The target is a helix-turn-helix domain-containing protein from Escherichia, or possibly a single domain of it. Its binding site is a helical surface that mixes hydrophobic, polar and charged side chains.

Target sequence: LNLLSIHSESLIKKKLLLENTSFSKLLLDTRMAFAIKLLKQNRPLKQVSKSCGFSSISYFVCLFRQYYNCTPCEYVKHQLSSGK

Starting design, a 94-residue minibinder: SADKLQKEIAKNVKKLAEDGDPEVVQKLMQLLNKIMAKAAELAEVDEEDEEKVEEIKKEIKKLLKQIIKVLSGRNSKPAKEMIRMIKLRKKILN

Predicted structure:
């Protein structure tokens, strides 16, 4: 990134906002993948949420549902039914 | 290109979460969360405050180096792929 001009500074800020979106996606993907691993180990939901870095179980459940199109509880029930 | 990169990142993250040391994965999440907080800080800084902008960029670069160090302690293909992607993103901050 070149900081030699005023236009360069504005472009740098825009690039950093785009990188923030990329890091946000990476963090979300990491949290959700780790959540699946812990749920497969039959960890309590409170422990899963905390281990993934969430302070709110409700928020974790909301994000999990948006990401996987099912709740953690529904995932575990399906896992037990399918043997996966 | 963005779709392909997104799919590749998700694949490597899944493999790292499945095969990786839980402590490594948790440390990665902690460092990423800190980067997110610094990036949000940068979005609120007056762009004319060049000193503050550079300070925050330095902090983000330091956090990215820590992620690379944590992942380098793992000898796994997903960890190595993640390091490569993080180095590319760190280069953009230069």
């Amino acid at each position: 990134l070149n900081l030699l001009s005023i236009h360069s500074e504005s472009l740098i800020k825009k690039k950093l906002l785009l990188e923030n979106t990329s890091f946000s996606k990476l963090l979300l993907d990491t949290r959700m993948a780790f959540a699946i691993k812990l749920l497969k180990q039959n960890r309590p939901l409170k422990q899963v949420s905390k281990s993934c870095g969430f302070s709110s179980i409700s928020y974790f459940v909301c994000l999990f549902r948006q990401y996987y199109n099912c709740t953690p509880c529904e995932y575990v029930k399906h896992q037990l039914s399918s043997g996966k | 290109s963005a779709d392909k990169l997104q799919k590749e990142i998700a694949k490597n993250v899944k493999k790292l979460a499945e095969d990786g040391d839980p402590e490594v994965v948790q440390k990665l999440m902690q460092l990423l969360n800190k980067i997110m907080a610094k990036a949000a800080e940068l979005a609120e800084v007056d762009e004319e405050d060049e000193e503050k902008v550079e300070e925050i960029k330095k902090e983000i670069k330091k956090l990215l180096k820590q992620i690379i160090k944590v992942l380098s302690g793992r000898n796994s293909k997903p960890a190595k792929e993640m390091i490569r992607m993080i180095k590319l993103r760190k280069k953009i901050l230069n």

All structures and binding effects here are computed predictions, not experimental measurements.

At the start, binder helix 2 runs along target F34, L27 and F23, while helix 1 lies against target L26, D29, T30 and A33. Every substitution is in the binder. Each mutant is built from and compared with the reference, the best design so far, initially the starting design.

What follows from V to F at position 25 and M to T at position 29?

Prediction: Computed binding goes down sharply. In the reference, both helix 2 residues touch target F34, and binder M29 also reaches target L27, T30, R31 and C52. The mutant cannot be placed reliably, so crowding by phenylalanine and lost hydrophobic contact with threonine are only possible explanations.

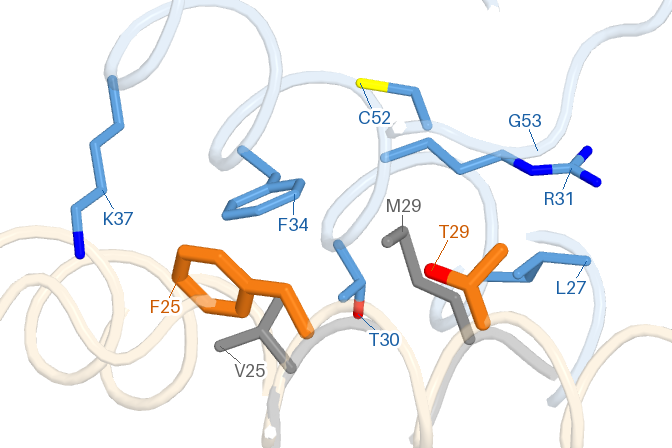
V to F at 25 and M to T at 29, overlaid on the reference pose, with old side chains gray, new ones orange and target residues, including T30 and F34, blue. Here and below, any dashes link polar atoms that lie close in one sampled model; a bond that most other predictions lack is treated as absent in the text.

How does the binder fare with V to T at position 13, K to F at 14 and A to M at 43?

Prediction: It outperforms in silico and becomes the reference. On helix 1, K14 only grazes target A33, whereas F14 rests against target A33, Y67 and Y68. Binder T13 keeps valine's contacts with target D29 and T30 but not L26, and M43 finds no stable partner. A ring meeting two tyrosines is a plausible source of the gain, though it is not tested alone.

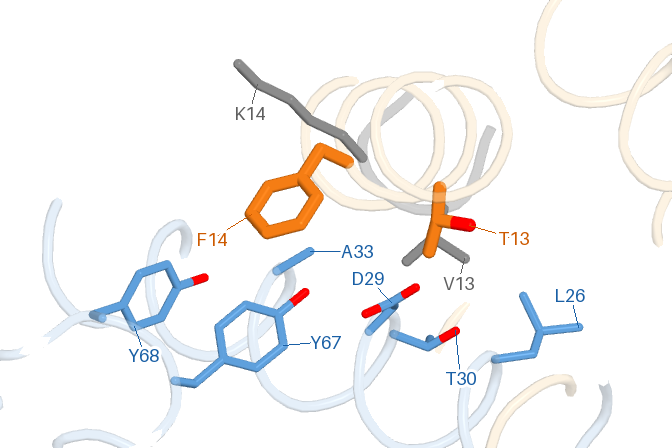
V to T at 13 and K to F at 14, with target D29, T30, A33, Y67 and Y68.

What about V to Y at position 25 with L to W at 93?

Prediction: This mutant underperforms by a wide margin in silico. Binder Y25 keeps target F34 and adds T30, while W93 on helix 4 newly reaches target L16 and E19. However, binder Q26 loses its hydrogen bond to the backbone of target S51. Both mutants with a ring at 25 fare poorly, suggesting limited room there.

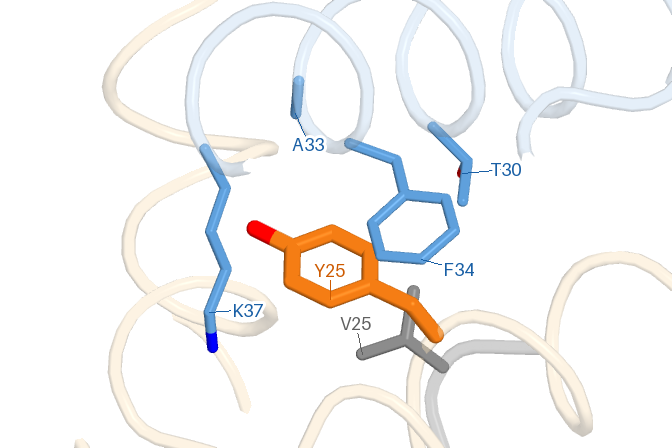
V to Y at 25, with target T30 and F34.

What happens with M to F at position 29 and L to W at 42?

Prediction: Computed binding goes far down, and no dependable pose emerges. Binder L42 has no lasting contact in the reference, but M29 lies among target L27, T30, R31, F34 and C52. A rigid ring may not fit where flexible methionine does.

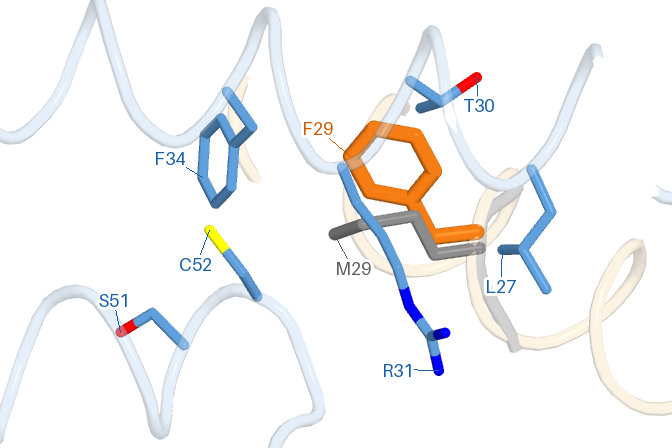
M to F at 29, overlaid on the reference pose near target L27, R31 and F34.

What is the effect of A to P at position 10 and L to F at 32?

Prediction: The mutant underperforms heavily in silico. Binder F32 keeps leucine's partners, target F23, L26 and L27, and P10 touches target D29 more firmly than alanine does. Binder A17 gains target F34, but F14 loses both target tyrosines. Proline lacks the backbone NH that helices use, so it may distort helix 1.

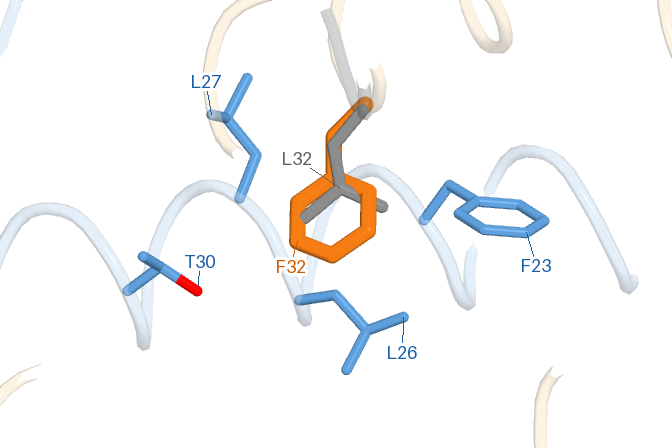
L to F at 32, with target F23, L26 and L27.

How do L to Y at position 32, A to P at 39 and L to N at 42 play out?

Prediction: Computed binding goes down steeply, with no trustworthy pose to inspect. Of these helix 2 residues, only L32 holds the target steadily in the reference. Tyrosine could push a hydroxyl into its hydrophobic surroundings, and proline could kink the helix.

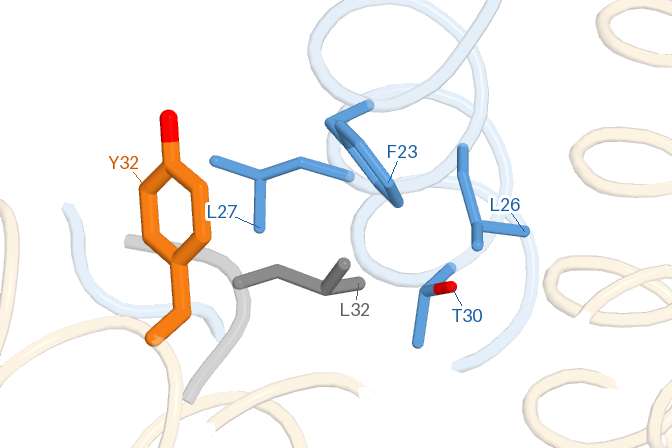
L to Y at 32, overlaid on the reference pose beside target F23, L26 and L27.

What comes of F to Y at position 14, L to F at 32 and L to K at 42?

Prediction: In silico, the mutant greatly underperforms, and its placement is uncertain. It alters two hydrophobic contacts at once, binder F14 at the target tyrosines and binder L32 at target F23, L26 and L27. Either could matter, as could the new charge at 42.

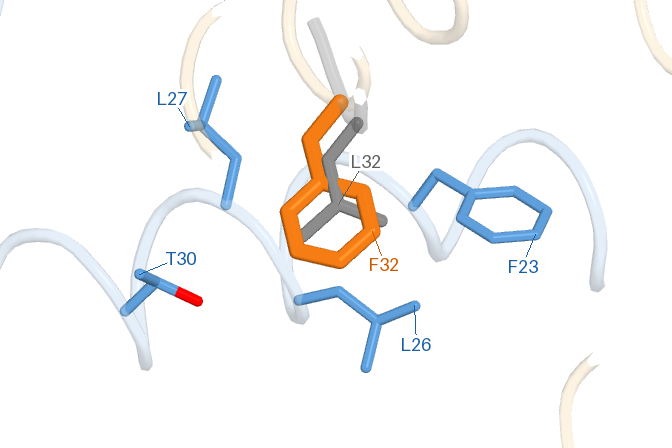
L to F at 32, near target F23, L26, L27 and T30.

What if L to F at position 32 comes with L to V at 64 and M to I at 85?

Prediction: Computed binding goes down. Binder F32 keeps leucine's partners and V64 on helix 3 still meets target F23, but position 85 gives up a faint contact with target L26, and binder R89 leaves target F23. Every mutant with a ring at 32 underperforms, hinting that leucine fits better, although other substitutions always accompany it.

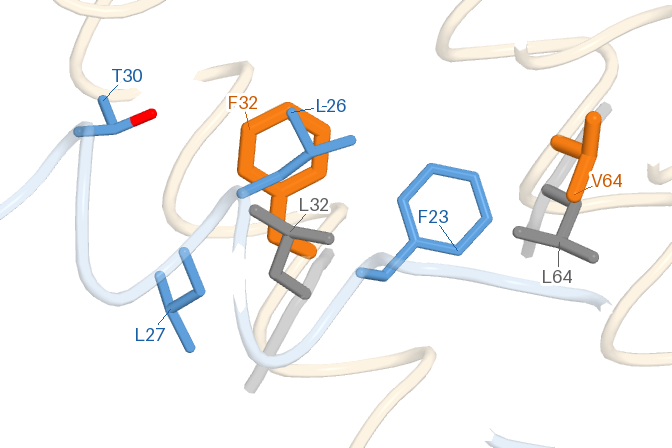
L to F at 32 and L to V at 64, with target F23, L26 and L27.

How does a mutant with T to L at position 13, A to H at 40 and E to L at 47 compare?

Prediction: It underperforms severely in silico and has no reliable pose. In the reference, binder T13 sits against target D29 and T30, while A40 and E47 make little or no contact. Leucine may be too bulky or too nonpolar for the spot at 13.

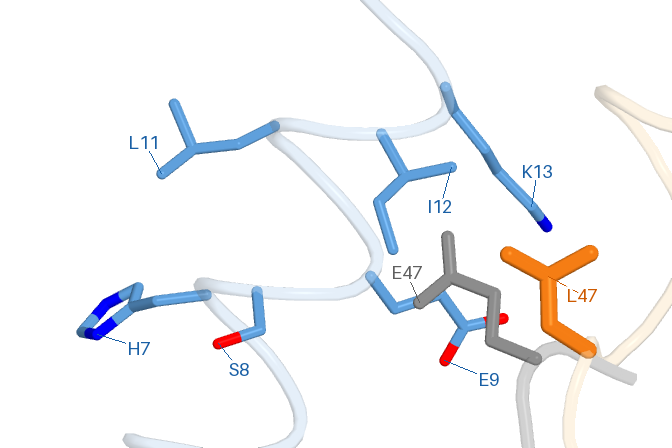
E to L at 47, with target E9, I12 and K13.

What results from Q to E at position 6, E to L at 47 and R to S at 89?

Prediction: Computed binding goes down. Binder position 6 loses a glancing contact with target K25, while loop residue L47 settles against target E9 and K13. Binder S89 keeps target F23 but trades arginine's hydrogen bond and packing with target S22 for a hydrogen bond to E19. The shorter side chain may cover this patch less well.

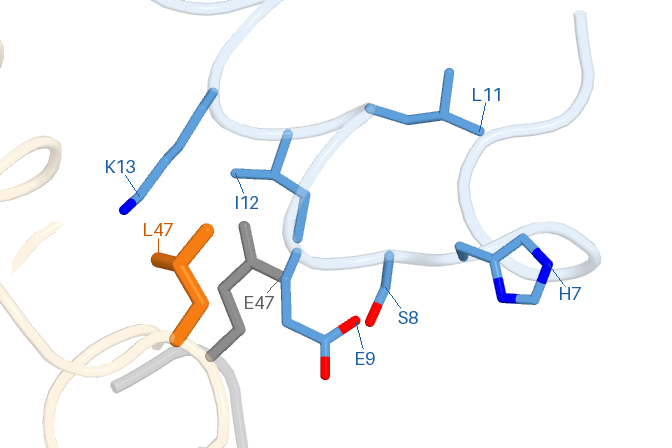
E to L at 47, beside target E9, I12 and K13.

What do M to V at position 36 and E to D at 47 bring?

Prediction: Computed binding goes up, making this mutant the reference. Binder V36 keeps methionine's contacts with target F23 and S24. Where E47 only brushes target I12, D47 forms a salt bridge with target K13. Binder L42 also engages that lysine, and binder N33 gains target L27. The charge pair or a closer seating of helix 2 could be responsible.

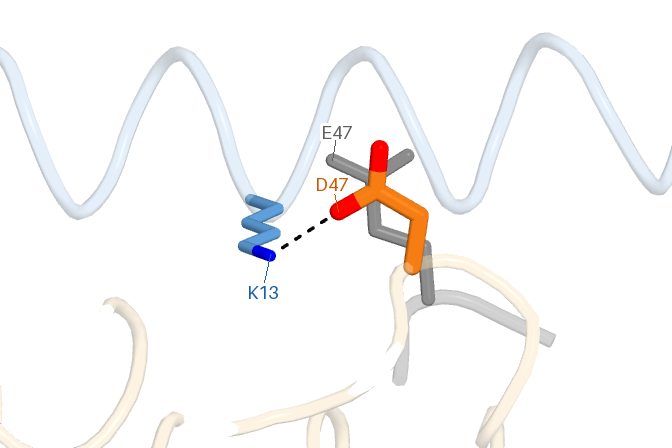
E to D at 47 beside target K13, with the previous binder overlaid on the new pose.

What about Q to K at position 26 and I to T at 92?

Prediction: Computed binding is essentially unchanged, and the reference stays. Binder K26 still lies against target F34 but lacks glutamine's hydrogen bond to target S51. Binder T92 turns a light touch on target E19 into a hydrogen bond, and Q6 gains target K25, so gains and losses may cancel.

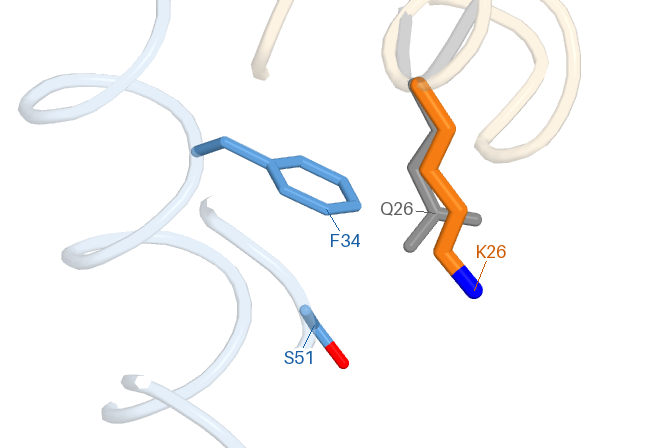
Q to K at 26, with target F34 and S51.

How does the design respond to A to G at position 17 and L to I at 28?

Prediction: It underperforms in silico. Binder A17 rests on target A33, whereas glycine only skims that surface, and position 28 loses its slight contact with target T30. Removing alanine's methyl group may cost both packing and helix stability.

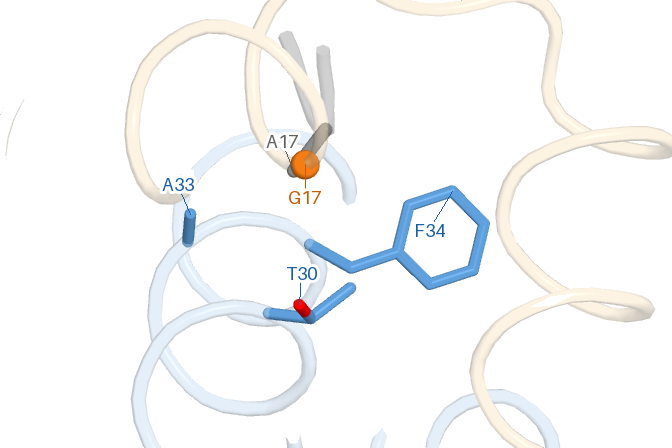
A to G at 17, with target T30, A33 and F34.

What follows from Q to W at position 6, T to S at 13 and I to M at 92?

Prediction: Computed binding goes down. Binder W6 gains target T21, S22 and K25, while position 92 remains marginal. Binder S13 hydrogen-bonds to target T30 but loses L26, which binder I9 picks up, and binder N33 loses target L27. These mixed changes do not clearly explain the result.

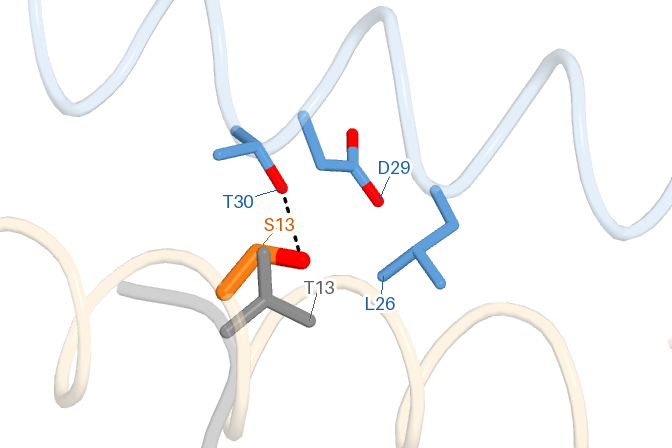
T to S at 13, with target L26, D29 and T30.

What happens with M to I at position 29, A to I at 39 and D to E at 47?

Prediction: The mutant outperforms in silico and takes over as the reference. Binder I29 keeps methionine's partners except target L27. Binder I39 reaches beyond target N20 to E19 and F23, and binder M43 gains target L16. Fuller packing along helix 2 may outweigh the apparent costs: the salt bridge disappears, E47 sits near the like-charged target E9, and binder L42 loses target K13 and L17.

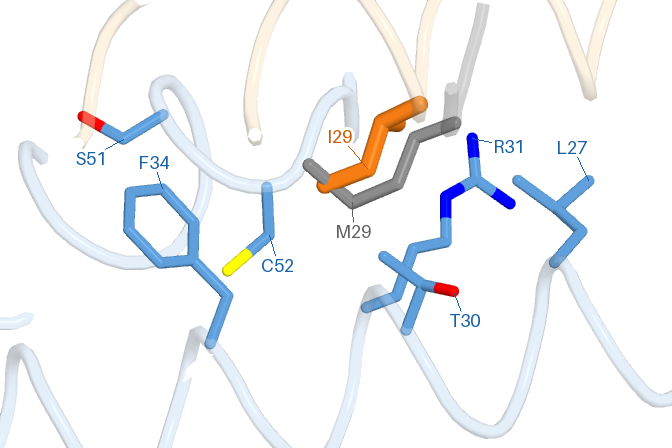
M to I at 29, with target L27, T30, R31, F34 and C52.

What is the effect of P to E at position 22 and I to T at 92?

Prediction: Computed binding holds about level, so the reference is kept. Binder E22 retains proline's contact with target F34 and adds a salt bridge to target R43. Binder T92 keeps a backbone hydrogen bond to target K15 but no longer leans on E19. The changes may offset each other, or each may matter little.

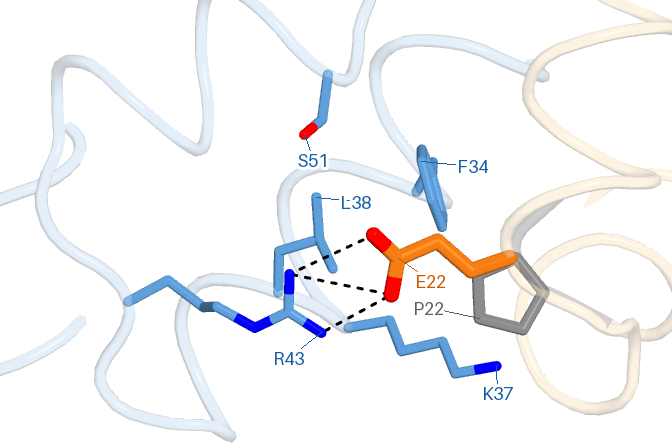
P to E at 22, with target F34 and R43.

The best design overall carries V to T at 13, K to F at 14, M to I at 29, M to V at 36, A to I at 39 and A to M at 43. It far outperforms the start in silico, with a confidently modelled interface.

Final sequence: SADKLQKEIAKNTFKLAEDGDPEVVQKLIQLLNKIVAKIAELMEVDEEDEEKVEEIKKEIKKLLKQIIKVLSGRNSKPAKEMIRMIKLRKKILN

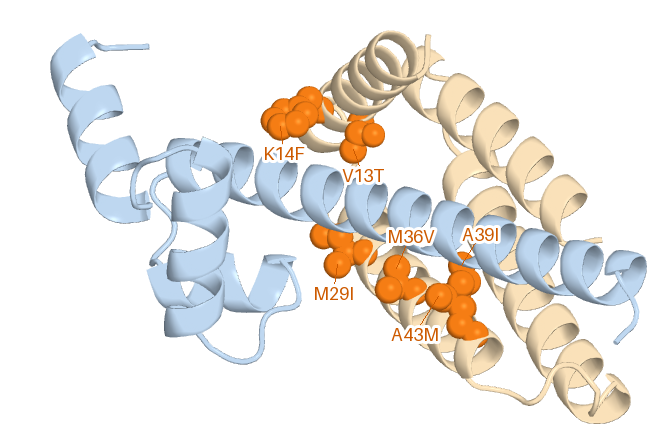
The final complex, with the target pale blue, the binder pale orange and side chains that differ from the start as orange spheres.

The predictions favor a binder whose helix 2 lays aliphatic side chains along the target: V25 and I29 at target F34, and L32, I35, V36 and I39 around target F23. On helix 1, they favor phenylalanine at 14 against target Y67 and Y68, threonine at 13 and alanine at 17. On helix 4, arginine at 89 suits target E19, S22 and F23. Because substitutions always come in groups, these preferences are inferences.

The modelled results argue against aromatic rings at binder positions 25, 29 and 32, proline at 10 or 39, and glycine at 17. An added hydrogen bond or salt bridge does not reliably raise computed binding, so the better guide is well-fitted hydrophobic packing from intact helices.